# Reading an antibody interface on a DUF721 protein

The target is a DUF721 domain-containing protein from Comamonadaceae, possibly just one domain of it. Its site joins the end of a helix, the loop that follows and neighbouring parts of the fold.

Target sequence: MEAPYLAHFAERIGISNSLRIAIDDVLPIGIRAYVKAGPWDEGNWCLLAENNSVAAKLRQLQPTLEAHLRTKGWDIKSTRIKVVKTDNA

Starting antibody Fv: VH: EVQLVESGGGVVQPGGSLRLSCVASGFSFSKLGMNWVRQAPGKGLEWVAFVFSYSGTTYYAESVRGRFTISRDDSKNTVFLQMDSLRPEDTAIYYCAKGHFYFIGYRAVQILDHWGQGTLVTVSS VL: QSALTQPASVSGSPGQSITISCTGTSSDIGDSDDVSWYRQHPGEAPKAIIFDASKRPSGISNRFSGSKFGNTASLTISGLQAEDEADYYCAAFLDVGRWLFGGGTKVTVL

Heavy and light chain residues carry H: and L:, target residues have no prefix, and numbering is sequential along each chain. All structures and binding effects are computed, not measured, and may be mistaken.

Initially, CDR-H2 hydrogen-bonds to D75, CDR-H3 rests against S18, I21, G73 and W74, and CDR-L3 meets T71. Each mutant is built from, and compared with, the best design so far.

## H:A108P + L:D95E + L:V96G

Problem: Are these substitutions predicted to harm binding?

Solution: Yes. L:E95 gains a salt bridge with K72 and L:G96 keeps the backbone hydrogen bond to T71, but the pose shifts, and both H:108 and H:F101 lose G73. That lost packing may outweigh the new charge pair.

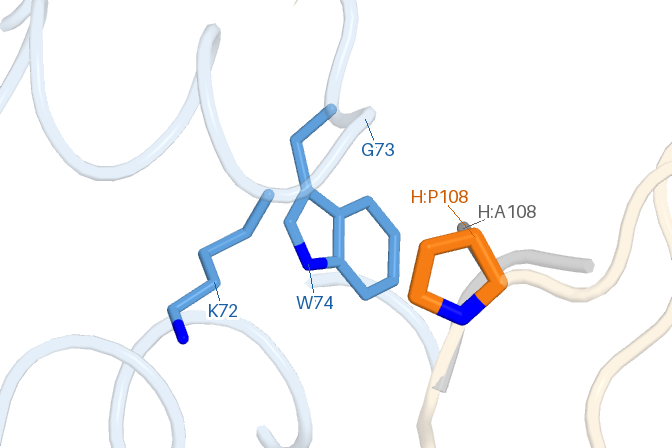
H:A108P near K72, G73 and W74, with the old side chain gray, the new one orange and target residues blue. Here and below, any dashes link polar atoms that lie close in one sampled model; the text counts only contacts that most of the models share.

## H:S53H + H:I111V + L:V96Q

Problem: Is this mutant expected to outperform the starting design?

Solution: No, it falls far behind, with no reliable docking. H:S53 originally hydrogen-bonds to D75, and a bulky histidine may not fit in its place, though the other substitutions could contribute.

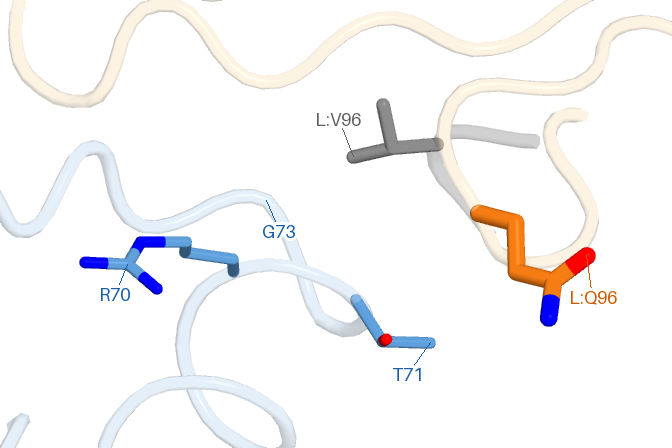
L:V96Q laid onto the earlier pose, near R70, T71 and G73.

## H:Y54A + H:Y59D

Problem: After these substitutions, how well should the antibody bind?

Solution: Probably far less well, and its position becomes uncertain. Alanine cannot cover W40, E42 and G43 as H:Y54 does. H:Y59 only grazes R70 and T71, but introducing a charge there may also matter.

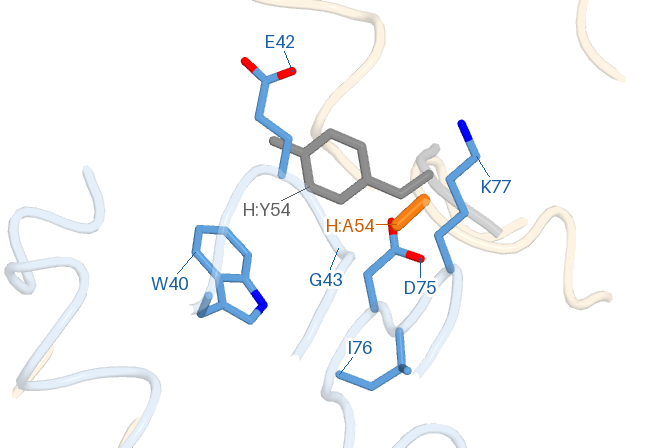
H:Y54A laid onto the earlier pose, near W40, E42, G43 and D75.

## H:Y54N + H:G105F

Problem: Does this pair help or hurt predicted binding?

Solution: Neither. H:N54 gives up W40, E42 and G43 but keeps the backbone hydrogen bond to D75 and reaches K77. H:F105, like the glycine, just brushes S18. A ring at H:54 therefore seems dispensable, at least in this combination.

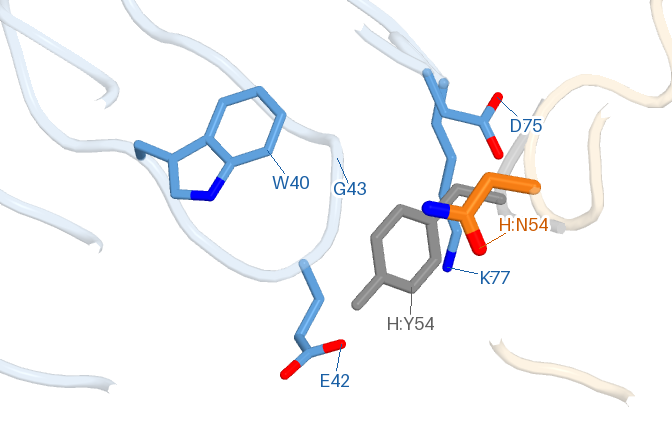
H:Y54N near W40, E42, G43, D75 and K77.

## H:Y59Q + H:Y106T

Problem: Is this pair deleterious in the model?

Solution: Yes. H:Y106 lies against S18 and I21, whereas threonine, in a shifted pose, meets I21 and A22 and hydrogen-bonds to K72 and W74. H:Q59 makes no lasting contact. H:S53 loses a hydrogen bond to D75 and L:D95 leaves T71, losses the new bonds apparently cannot repay.

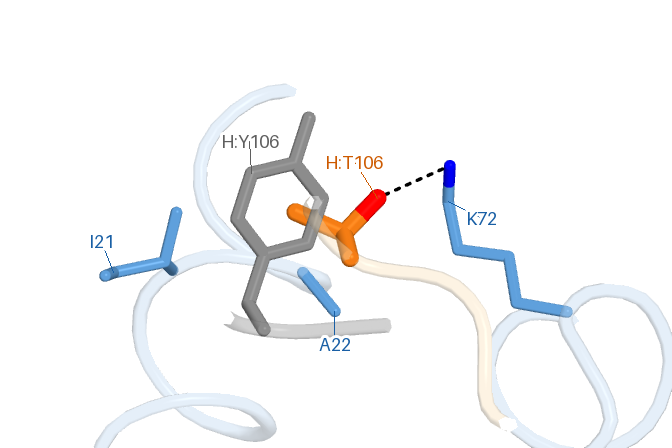
H:Y106T near I21, A22 and K72, with the old binder laid onto the new pose.

## H:F52Y + H:T57N + H:G105I

Problem: Do the predictions put this mutant ahead of the best design so far?

Solution: No, it underperforms and finds no dependable pose. H:F52 normally lies along R70, G73, W74 and D75, with H:T57 also against R70. Added polarity may disturb this patch, but no single cause is isolated.

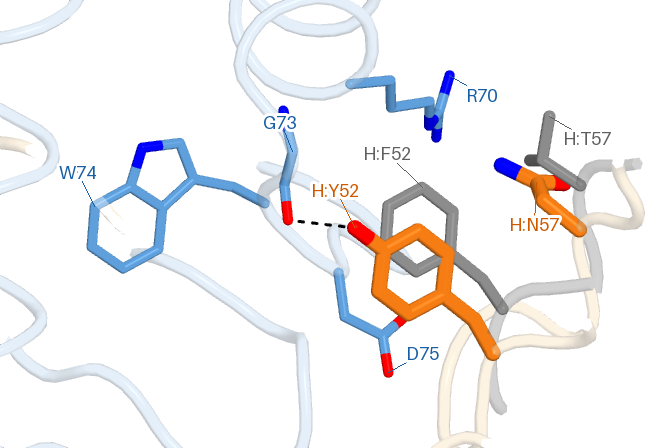
H:F52Y and H:T57N near R70, G73, W74 and D75.

## H:F52G + H:D113E

Problem: How well is this mutant likely to bind?

Solution: Probably far less well, with no convincing placement. Glycine removes the ring lying across G73, W74 and D75. Since H:D113 has no persistent target contact, that cavity is the likelier cause.

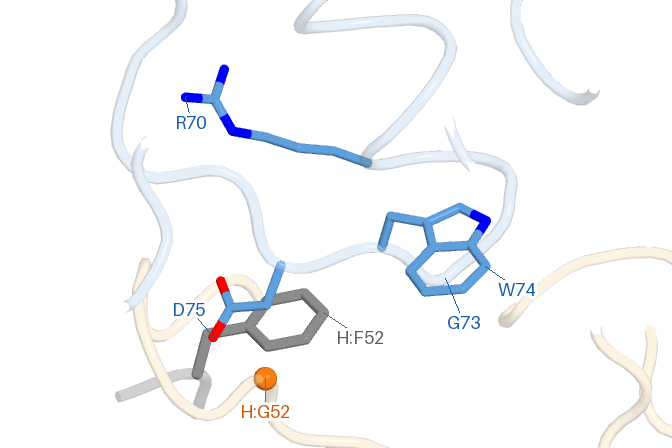
H:F52G near R70, G73, W74 and D75.

## H:F101L + H:Y102E + L:P57Q

Problem: Should these substitutions help or hurt?

Solution: Neither, the model suggests. As the pose shifts, H:101 trades G73 for W74, a suitably hydrophobic partner for leucine. The other two positions make no stable target contact before or after.

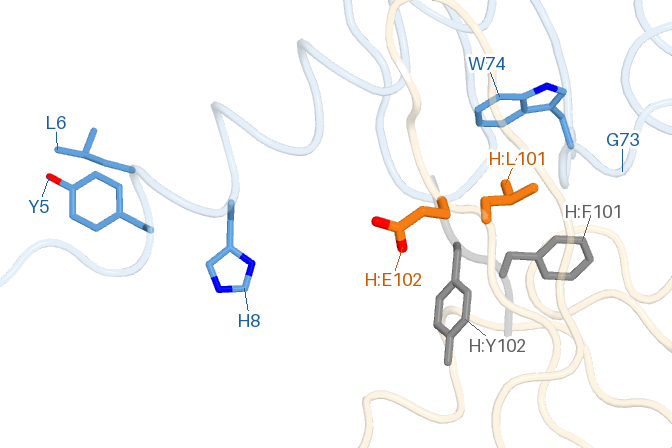
H:F101L and H:Y102E, shown with H8, G73 and W74.

## H:K31R + H:S55Y + L:S58A

Problem: Are these changes expected to damage binding?

Solution: Yes, severely, and no clear pose emerges. H:S55 hydrogen-bonds to D75, and tyrosine would put its hydroxyl much farther out. That is the leading suspect, since H:K31 only skims E42 and L:S58 lacks a steady contact.

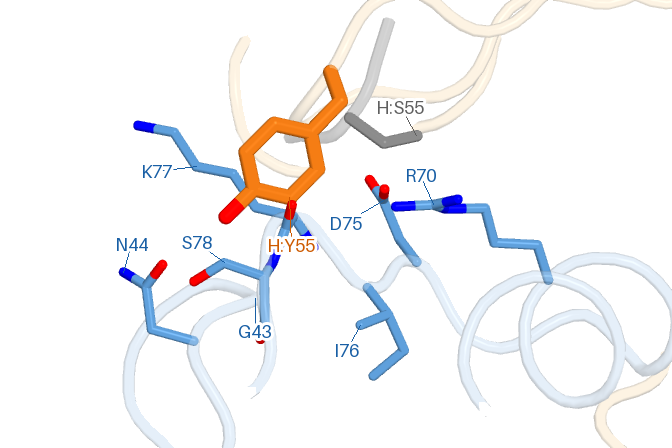
H:S55Y laid onto the earlier pose, near R70, D75 and K77.

## H:F103V + H:Q110H

Problem: Is this mutant predicted to beat the best design so far?

Solution: Yes, and both substitutions carry forward. H:V103 still touches W74, while H:110 goes from no regular contact to brushing K72 and G73. The pose shifts: H:F101 leaves G73, H:Y106 adds N17, and L:V96 settles against R70 and T71. The smaller valine may permit this reseating, though histidine could share the credit.

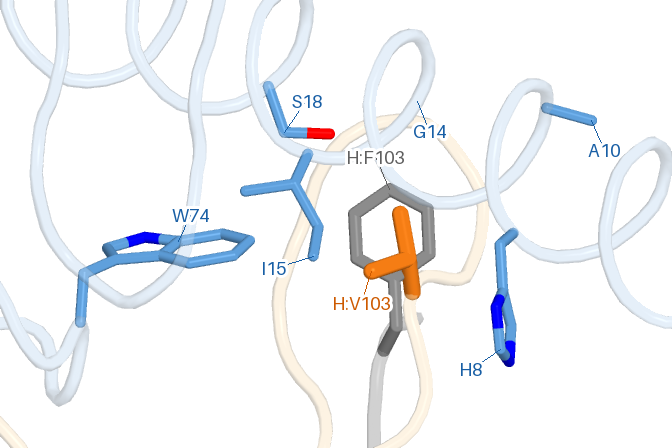
H:F103V near G14, I15, S18 and W74.

## H:Y54H + H:S55A + H:Y106N

Problem: With these substitutions, what binding can we expect?

Solution: Probably much weaker binding, and the docking is unresolved. Alanine removes a hydroxyl suited to D75, histidine replaces the tyrosine against W40, and asparagine offers less surface to N17, S18 and I21. Any of these could contribute.

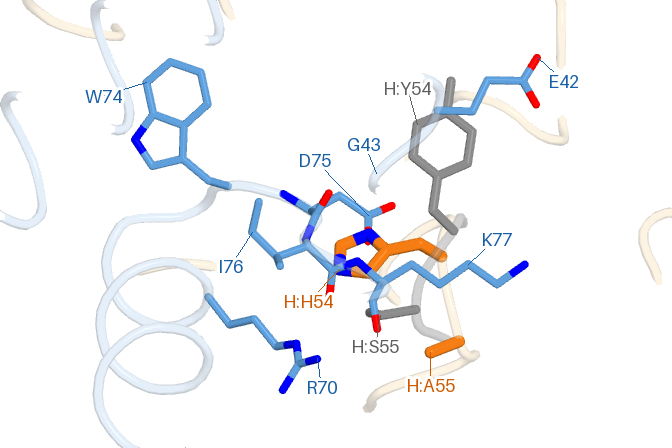
H:Y54H and H:S55A laid onto the earlier pose, near E42, G43 and D75.

## H:F101M + H:A108P

Problem: In the model, does this pair help or hurt?

Solution: It helps, and both are kept. Each position still contacts W74, and H:H110 gains a hydrogen bond to the K72 backbone. Flexible methionine may fit the indole while proline steadies the loop. H:A108P also appeared in a weaker mutant, so its surroundings seem to matter.

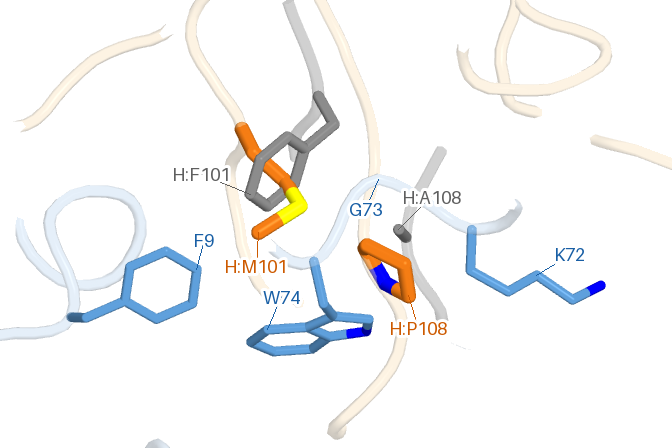
H:F101M and H:A108P near F9, K72, G73 and W74.

## H:F52Y + H:Y54L + H:S55T

Problem: Is this trio predicted to be harmful?

Solution: Yes, strongly. H:Y52 adds hydrogen bonds to the backbone of R70, G73 and W74, and H:T55 retains the bonds to D75. H:L54 exchanges W40, E42 and G43 for K77, but asparagine did likewise in a neutral mutant. The contacts do not readily explain so large a drop.

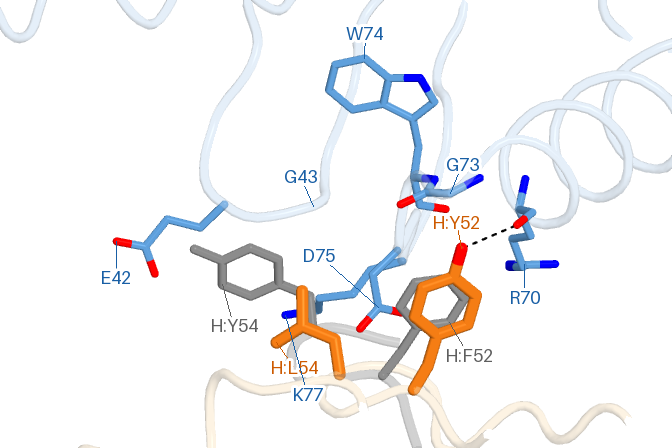
H:F52Y and H:Y54L near E42, G43, R70, G73, W74 and D75.

## H:T57D + H:G99Q + L:V96G

Problem: Should this mutant outperform the best design so far?

Solution: Yes, it is predicted to, and all three are kept. H:57 goes from grazing R70 to forming a salt bridge with it, a plausible source of the gain. L:G96 sheds valine's packing but preserves the T71 backbone bond, while H:Q99 has no steady contact. H:F52 leaves R70, and H:H110 moves its hydrogen bond to the G73 backbone.

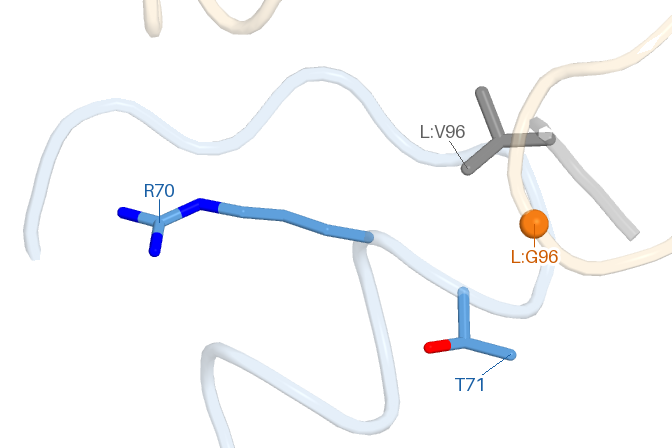
L:V96G near R70 and T71.

## H:Y54W + L:G96Y

Problem: After these substitutions, how well does the antibody bind?

Solution: Probably far less well. H:W54 keeps tyrosine's contacts and adds K77, and L:Y96 adds packing against T71. However, H:S55 loses a hydrogen bond to D75 and the H:D57 salt bridge to R70 breaks. The extra bulk may displace these polar pairs.

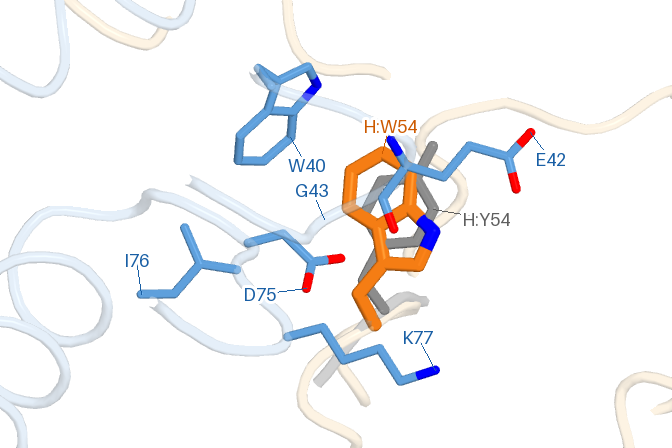
H:Y54W near W40, E42, G43, D75 and K77.

## The final design

The best design overall carries H:T57D + H:G99Q + H:F101M + H:F103V + H:Q110H + H:A108P + L:V96G. It has a confidently modelled interface and is predicted to bind far better than the start.

Final sequence: VH: EVQLVESGGGVVQPGGSLRLSCVASGFSFSKLGMNWVRQAPGKGLEWVAFVFSYSGDTYYAESVRGRFTISRDDSKNTVFLQMDSLRPEDTAIYYCAKQHMYVIGYRPVHILDHWGQGTLVTVSS VL: QSALTQPASVSGSPGQSITISCTGTSSDIGDSDDVSWYRQHPGEAPKAIIFDASKRPSGISNRFSGSKFGNTASLTISGLQAEDEADYYCAAFLDGGRWLFGGGTKVTVL

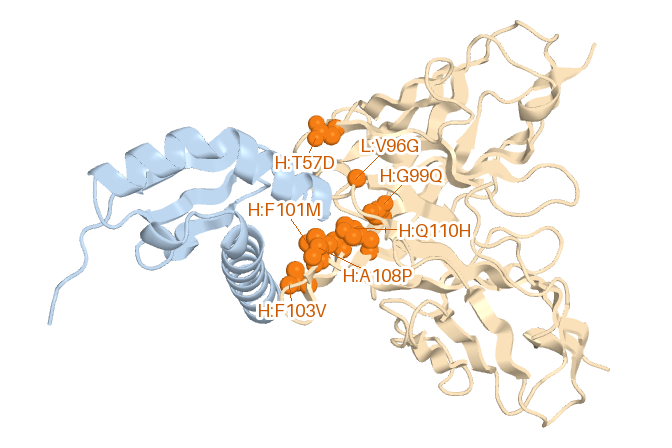
The final complex, with the target pale blue, the binder pale orange and side chains that differ from the start as orange spheres.

## What this target wants

The predictions favor small hydroxyl side chains around D75, namely H:S53 and H:S55, flanked by H:F52 and H:Y54. Asparagine at H:54 also appears tolerable.

Around W74, they favor moderately sized nonpolar residues at H:M101, H:V103 and H:P108, with H:H110 bonding to the G73 backbone and H:Y106 covering S18 and I21. The basic residues R70 and K72 pair with acidic H:D57 and L:D95, while glycine at L:96 suffices for the backbone bond to T71.

They disfavor mutants that replace H:F52, alter either serine, shrink H:Y106 or add bulk at H:54 and L:96 together. Because the substitutions come in groups, these individual preferences remain inferences. Extra contacts alone are a poor guide, especially when they come at the expense of the hydrogen bonds to D75.